# Mutating a minibinder against Aspergillus malate dehydrogenase

The target is malate dehydrogenase from Aspergillus.

Target sequence: MNHNLTTLPTPATNLTLQHVALGRGIQNYTCPSPQNSTSKPTSVGALATLFDVSCIASADEELMHHLPALVQGIALEKLDFLATMISLAGTGAGILGEHYFTGSGQPSFDLRFSGNDDWATMKKVASANAPKSVDVPWLKLDGIDGVGIKEVYRVHTAGGVSPATCAGHEGEFEVEYAAEYWFYG

Starting binder sequence: DDDDDFFFAFLAADDDEDRFLAIARLFFYIFPEDEDFSDEPFEVLLRLLIFVFRRIGGHGGDRWEYYFLLIQREFFRERRYFKHFRDRRE

Modelled complex:
């Protein structure tokens, strides 16, 4: 466990770190229709591409911790260049997998894109405030179902927090974010 | 021209000035809405690209065709994945 994560519970001692990913995507929110400017947006999910940064984590962990803030500013239509650079830096895969929510609202990770068997559906078990209020909280997630993945941490987050109110918002909308994800199994 | 020009400039860079110019072009390509450099994002991008460059060997003249074919193949594979992401399925 990285010492910078001491505000969350540590991983179970029988687990080992399997993957480190840089996630870039969006947080989904919804507001009432018709608009109610005093309502607070409701979090309804997320969708993110997970880039395999295990080689960067191993060689220069300090650099890796700065990547979410960098990539949060990169336009989503330009992520193919990021994927290519990471592929060239690593073992050739670049993309590890995807993060999404099931129809029942459970955070899920499918890492089988990179040729492994790992996937999991999770539940949030702990959170800690990120250093900046515009960044979504750091989380610990425990597996409900899956293969190869038992615990997931979301840390070093960038962006993703909704507006304070639904003023100017009706229905579903997205807020861009990035984060590190650490996968234990 | 297009996306391929900055990859050629980056892979072909032989010294720090050329590498810096290639990184500056990449920065403006991927952050087109931000004309002002913030020191931290630019420094992090530079460190990332140097990390990548060191791992692929850095010899532009002898190897750029090979790297270009590799980049095209990965770009095609990653583009299929990003099509799903851009569809924003519920």
């Amino acid at each position: 466990m990285n010492h910078n994560l001491t505000t969350l519970p540590t991983p179970a001692t029988n687990l080992t770190l399997q993957h480190v990913a840089l996630g870039r995507g969006i947080q989904n929110y919804t507001c009432p229709s018709p608009q109610n400017s005093t309502s607070k947006p409701t979090s309804v999910g997320a969708l993110a591409t997970l880039f395999d940064v295990s080689c960067i984590a191993s060689a220069d962990e300090e650099l890796m911790h700065h990547l979410p803030a960098l990539v949060q500013g990169i336009a989503l239509e330009k992520l193919d260049f990021l994927a290519t650079m990471i592929s060239l830096a690593g073992t050739g895969a670049g993309i590890l997998g995807e993060h999404y929510f099931t129809g029942s609202g459970q955070p899920s990770f499918d890492l089988r894109f990179s040729g492994n068997d790992d996937w999991a559906t999770m539940k949030k078990v702990a959170s800690a405030n990120a250093p900046k209020s515009v960044d979504v909280p750091w989380l610990k997630l425990d597996g409900i179902d899956g293969v190869g993945i038992k615990e997931v941490y979301r840390v070093h987050t960038a962006g993703g927090v909704s507006p304070a109110t639904c003023a100017g918002h009706e229905g579903e909308f997205e807020v861009e974010y990035a984060a590190e994800y650490w996968f234990y199994g | 021209d297009d996306d391929d020009d900055f990859f050629f400039a980056f892979l072909a860079a032989d010294d720090d000035e050329d590498r810096f110019l290639a990184i500056a072009r990449l920065f403006f390509y991927i952050f087109p809405e931000d004309e002002d450099f913030s020191d931290e994002p630019f420094e992090v991008l530079l460190r990332l690209l140097i990390f990548v460059f060191r791992r692929i060997g850095g010899h532009g003249g002898d190897r750029w065709e090979y790297y270009f074919l590799l980049i095209q193949r990965e770009f095609f594979r990653e583009r299929r994945y990003f099509k799903h992401f851009r569809d924003r399925r519920e």

All structures and binding effects described here are computed, and none is measured.

## 1. P41K

Is the P41K mutant predicted to weaken or strengthen the binder's association with the target?

Strengthen it, so this mutant becomes the parent sequence. In the binder's third helix, Pro41 only grazes target Leu70, and Lys41 just brushes Ala69 and Leu70. The larger change lies elsewhere: the binder shifts, and its Phe27, Ile30 and Phe31 meet target Met85 while its Val52 leaves that residue. Replacing a proline may let the helix settle differently.

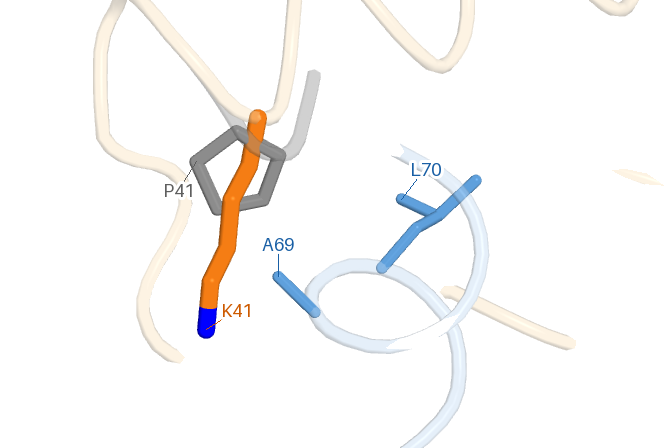
P41K beside target Ala69 and Leu70, with the old side chain gray, the new one orange and target residues blue. The close-ups each come from a single predicted structure, whose polar contacts are dashed; only those that persist from model to model count as bonds in the text.

## 2. F10L, R55Q

What is the call on F10L with R55Q: keep, cut or indifferent?

Keep; predicted binding improves, and both mutations carry forward. In the binder's first helix, Phe10 has no stable contact, whereas Leu10 rests against target Leu88, a good hydrophobic match. In the third helix, Gln55 preserves Arg55's hydrogen bond to the backbone of target Ala89 and packs against that residue instead of target Cys55. Binder Leu48 loses target Leu63. Neither mutation can be credited alone.

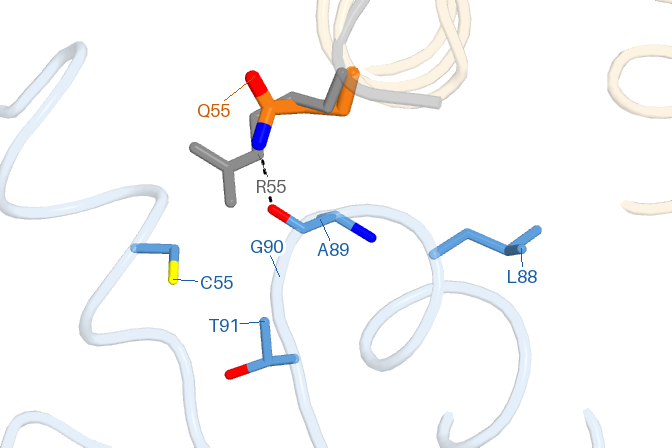
R55Q with target Cys55, Leu88, Ala89, Gly90 and Thr91.

## 3. D1S, F7L, R19K

Do D1S, F7L and R19K reduce the binder's predicted affinity?

No, they leave it about as it is, and the parent sequence stays. Binder positions 1 and 19 have no lasting target contact before or after. In the first helix, Leu7 reaches target Met85 and Leu88, where the parent's Phe7 holds nothing steadily. As the pose moves, binder Leu10 trades target Leu88 for Met85 and Ala89, and binder Phe27 loses Met85. The hydrophobic gains and losses may cancel.

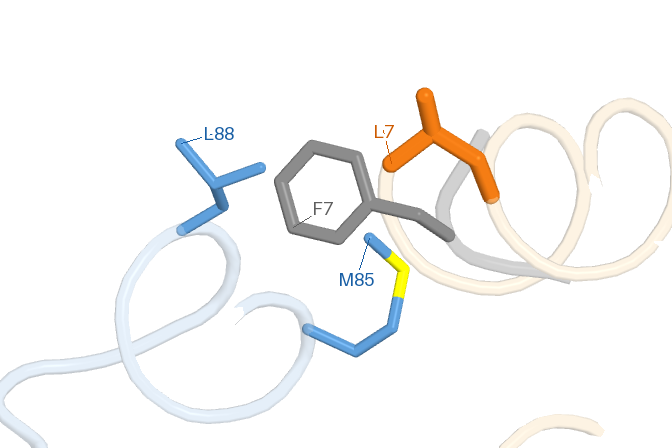
F7L near target Met85 and Leu88, with the old binder overlaid on the new pose.

## 4. D3E, F28Y, Y66R

Does the mutant with D3E, F28Y and Y66R retain less predicted affinity than the parent sequence?

Yes, it retains less and is dropped. In the binder's first helix, Glu3 lies against target Phe81 just as Asp3 does. Binder positions 28 and 66, in the second and fourth helices, make no steady contact in either form. The binder nevertheless moves, its Leu10 and Val52 losing target Leu88 and its Phe31 losing Val71. That lost packing may explain the decline, but cannot be traced to one mutation.

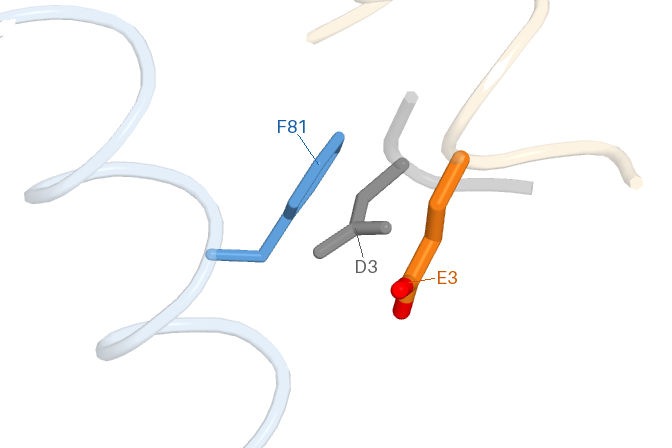
D3E beside target Phe81, with the old binder overlaid on the new pose.

## 5. R19K, V52L, Y81R

Are R19K, V52L and Y81R together expected to weaken or strengthen the association?

Strengthen it, making this the new parent sequence. In the binder's third helix, Val52 touches target Leu88 and Ala89, while the longer Leu52 reaches Leu82 and Ile86. The pose adjusts: binder Phe7 and Leu10 gain target Met85 and binder Ile23 gains Ile86, although some packing, including Leu10 against target Leu88, disappears. Binder positions 19 and 81 stay out of steady contact. A better hydrophobic fit around Leu52 is plausible, though V52L is not tested alone.

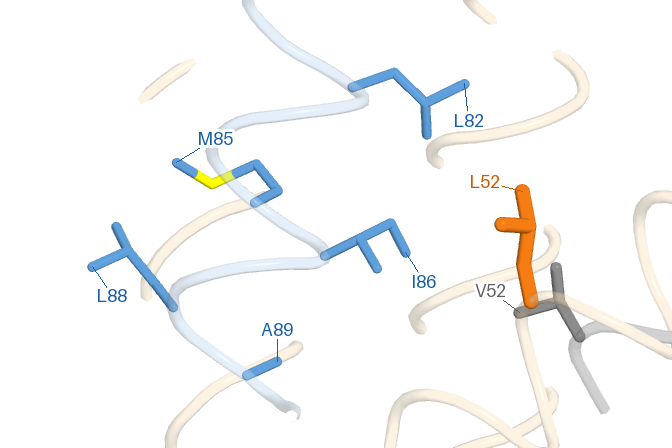
V52L among target Leu82, Met85, Ile86, Leu88 and Ala89.

## 6. D3E, F42L

Should D3E with F42L be kept, cut or treated with indifference?

Kept; computed binding improves, and both join the parent sequence. Binder Glu3 preserves Asp3's contact with target Phe81, and neither Phe42 nor Leu42, in the third helix, engages the target steadily. The contacts do not explain the gain. D3E also appears in the unsuccessful fourth mutant, so it is no guarantee of improvement.

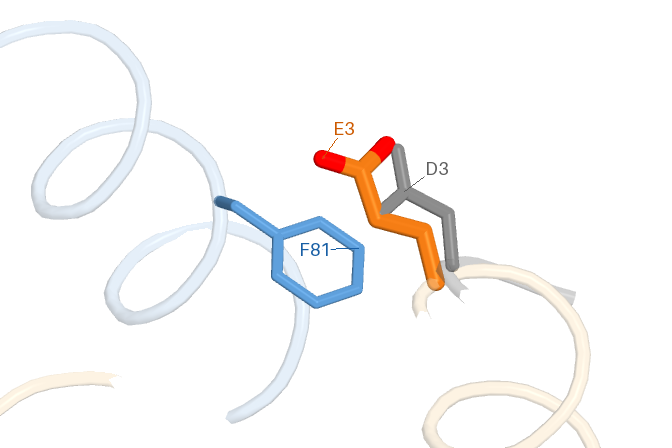
D3E next to target Phe81.

## 7. D16G, S38D, G61S

Do D16G, S38D and G61S lower the modelled affinity?

Yes, they lower it sharply, and all are discarded. None of these binder positions has a steady target contact before or after. Even so, binder Leu11, Tyr29 and Leu45 lose target Leu88, Lys78 and Leu70 respectively, despite new packing by binder Leu10 and Ile23. The effect is presumably indirect: glycine at 16 could loosen the second helix, and the loop mutations at 38 and 61 could alter how the helices sit.

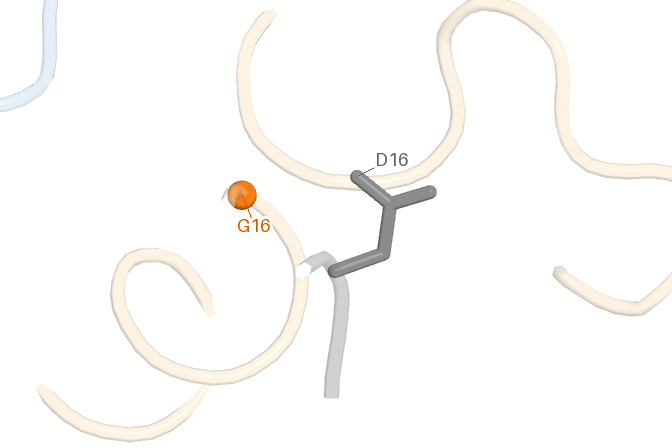
D16G, with the old binder overlaid on the new pose and no target residue near enough to draw.

## 8. D4E, E33P, W64Y

Is the mutant with D4E, E33P and W64Y predicted to hold less affinity than the parent sequence?

Yes, far less, so the parent sequence stands. Again, neither the old nor the new residues contact the target steadily. Yet binder Leu11, Ile23 and Leu48 come away from target Leu88, Ile86 and Leu67 respectively. Proline may constrain the loop at 33, or a smaller ring at 64 may change packing around the fourth helix, but the contacts do not identify a cause.

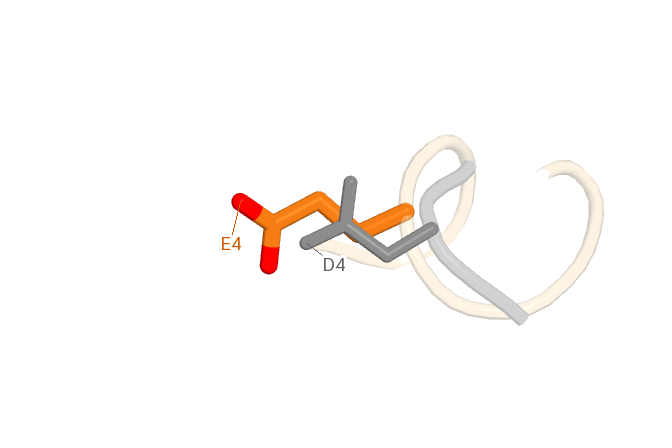
D4E, with no target residue near enough to draw.

## 9. F31W, Q55E

Do F31W and Q55E weaken or strengthen the predicted association?

They weaken it greatly and are not kept. From a binder loop, Phe31 nestles against target Leu70, Val71 and Ile74; the bulkier Trp31 loses Val71. Binder Gln55 by now only skims target Ile86 and the loop from Gly90 to Gly92, and Glu55 merely skims Ala89 and Gly90. Some contacts form elsewhere, but binder Leu11, Ile23 and Leu52 lose hydrophobic partners. The larger ring, the added charge or both could be responsible.

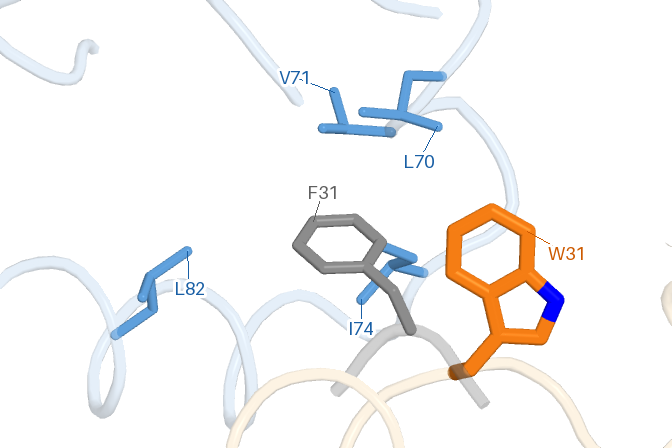
F31W among target Leu70, Val71, Ile74 and Leu82.

## 10. L10I, I23T, L26F

Keep, cut or indifferent: what is the verdict on L10I, I23T and L26F?

Cut; predicted binding is much worse. Binder Leu10 lies against target Met85, whereas Ile10 only grazes Leu88. In the binder's second helix, the smaller, polar Thr23 gives up Ile23's contact with target Ile86. Phe26 keeps Leu26's hold on target Phe81 and Met85 but exchanges Leu82 for Thr84 and Leu88. In the shifted pose, binder Glu3 gains a hydrogen bond to target Thr84 but approaches the like-charged Asp80. Together, the mutations appear to disrupt a well-fitted hydrophobic surface.

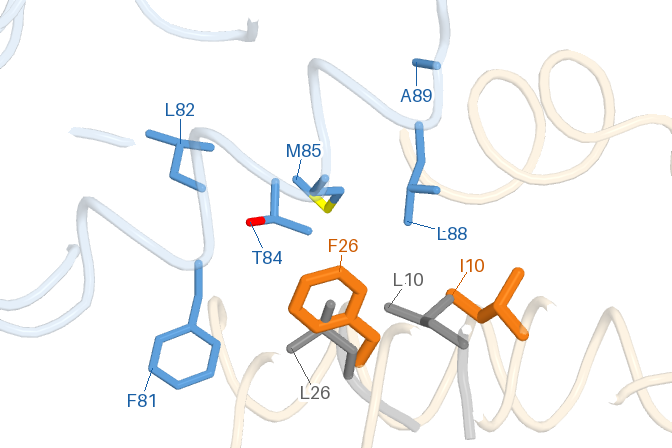
L26F and L10I with target Phe81, Leu82, Thr84, Met85, Leu88 and Ala89.

## 11. E3F, I30V, L48F

Do E3F, I30V and L48F reduce the computed affinity?

No, it stays about level, and the parent sequence is unchanged. Binder Phe3 touches target Phe81, as Glu3 does. Val30, in the second helix, keeps Ile30's contact with target Lys78 and adds Leu82. In the third helix, Leu48 meets target Leu67, while the larger Phe48 also reaches target Ile56 and Leu63. The interface seems to accommodate these side chains together, but more contact brings no clear benefit.

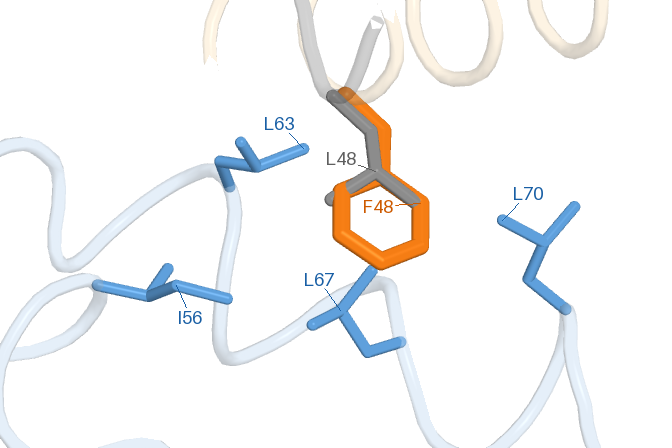
L48F with target Ile56, Leu63, Leu67 and Leu70.

## 12. L26I, I56W

Does the L26I and I56W mutant retain less modelled affinity than the parent sequence?

Yes, it retains less and is set aside. Binder Ile26 keeps target Phe81 and Met85 but lacks Leu26's contact with Leu82, which binder Ile30 and Phe31 now touch. In the third helix, binder Ile56 sits against target Ile86 and Ala89, while Trp56 swaps Ile86 for Leu88. Binder Leu10, Leu11 and Ile23 also lose their packing. Either the altered branching at 26 or the bulk at 56 may spoil the fit.

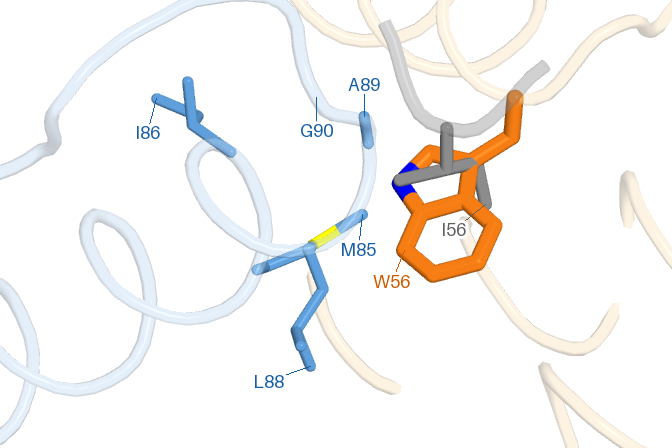
I56W near target Met85, Ile86, Leu88, Ala89 and Gly90.

## 13. I56Y

Is I56Y expected to weaken or strengthen the association?

Weaken it, so the parent sequence keeps Ile56. Binder Tyr56 still touches target Ala89 but not Ile86. As in the tryptophan mutant, binder Leu11 loses target Leu88 and binder Ile23 loses Ile86. This time the mutation stands alone, and the shared pattern suggests that a large aromatic ring here disturbs packing that a compact aliphatic side chain allows.

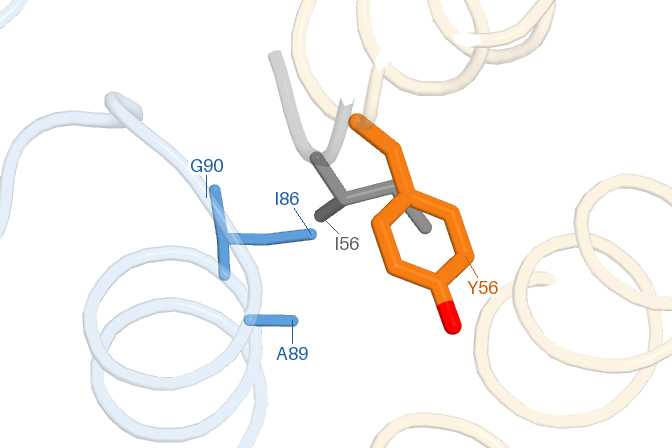
I56Y beside target Ile86, Ala89 and Gly90.

## 14. I71L

What is the call on I71L: keep, cut or indifferent?

Indifferent; predicted binding is essentially flat, and the parent sequence stays. Neither Ile71 nor Leu71, in the binder's fourth helix, has a steady target contact, and the swap preserves size and hydrophobicity. Binder Ile56 loses target Ile86 at no evident cost, so losing that contact alone probably does not explain the aromatic mutants at 56.

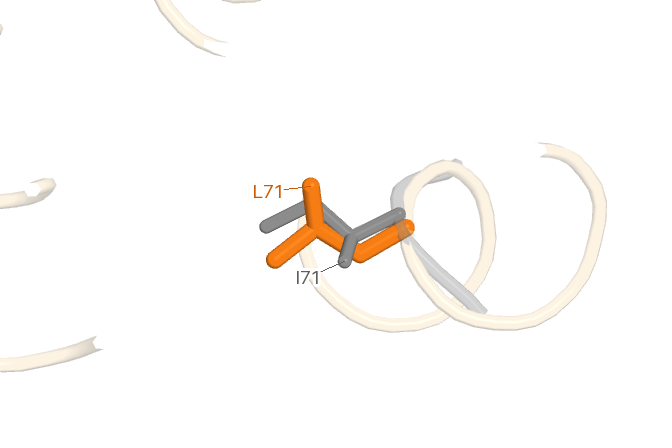
I71L, with no target residue near enough to draw.

## 15. R47E

Does R47E reduce the binder's predicted affinity?

Yes, it reduces it severely and is rejected. In the binder's third helix, Arg47 forms salt bridges with target Asp60 and Glu62 and rests against Leu63. Glu47 keeps the Leu63 contact but loses the salt bridges, and packing rearranges elsewhere, with binder Leu11, Ile23 and Tyr29 losing their partners. The likely cause is the loss of a positive charge that complements this acidic patch, perhaps compounded by repulsion.

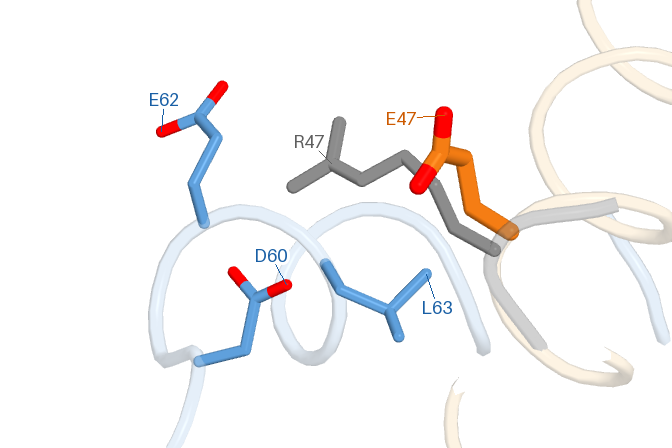
R47E with target Asp60, Glu62 and Leu63.

## 16. E3D, R47Y

Is the E3D and R47Y mutant expected to retain less affinity than the parent sequence?

Yes, far less, and it is discarded. Binder Asp3 maintains Glu3's contact with target Phe81. The uncharged Tyr47 cannot make Arg47's salt bridges and only brushes target Leu63. The binder shifts, its Leu11, Ile23 and Phe51 losing target Leu88, Ile86 and Cys55 respectively. E3D may contribute, but both replacements of Arg47 fit the inference that its positive charge matters.

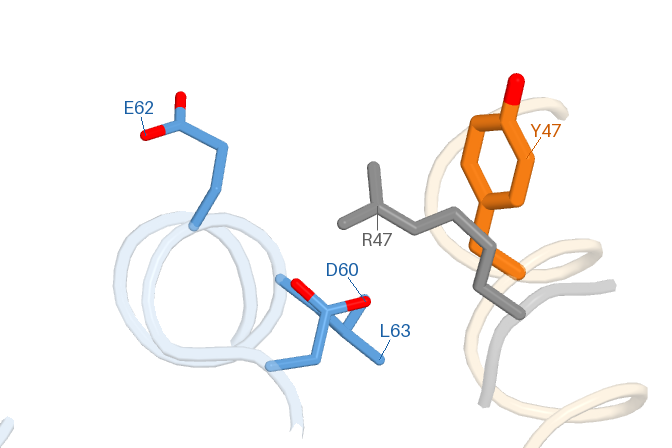
R47Y with target Asp60, Glu62 and Leu63.

## The final design and what the target wants

The best design is the sixth mutant, predicted to bind far better than the start, with a confidently modelled interface. It carries D3E, F10L, R19K, P41K, F42L, V52L, R55Q and Y81R.

Final binder sequence: DDEDDFFFALLAADDDEDKFLAIARLFFYIFPEDEDFSDEKLEVLLRLLIFLFRQIGGHGGDRWEYYFLLIQREFFRERRRFKHFRDRRE

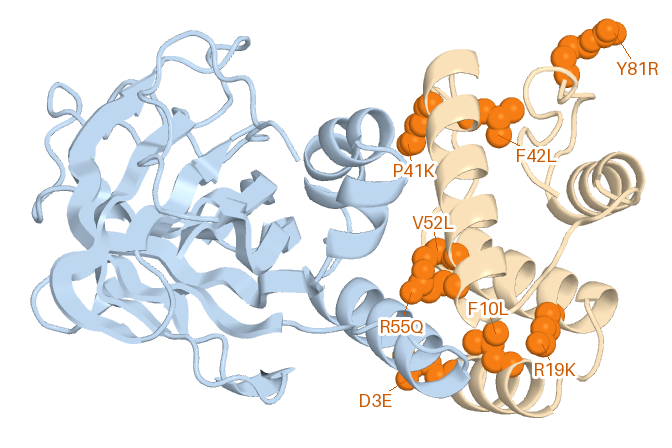
The whole final complex, with the target pale blue, the binder pale orange and side chains that differ from the start as orange spheres.

The predictions favor closely fitted hydrophobic side chains along the target's stretch from Phe81 to Ala89. Binder Phe6, Phe7, Leu10 and Leu26 cover Phe81 and Met85, while binder Ile23, Leu52 and Ile56 gather around Ile86. Binder Leu11 meets target Leu88, a contact lost in every weaker mutant of the final design.

Beside this patch, binder Tyr29 and Ile30 lie against target Lys78, and binder Phe31 covers Leu70, Val71 and Ile74. The third helix extends the hydrophobic surface, with Leu45 on target Leu70, Leu48 on Leu67, and Phe51 on Cys55, Ile56 and Ala59. The clearest polar preference is for arginine at binder position 47, opposite target Asp60 and Glu62.

The predictions argue against removing that charge or placing a large aromatic ring at binder position 56. Changing Ile23, Leu26 or Phe31 also looks risky, though those mutations are tested only in combination. Positions away from the interface deserve care too, since some of the largest predicted losses come from mutations with no steady target contact.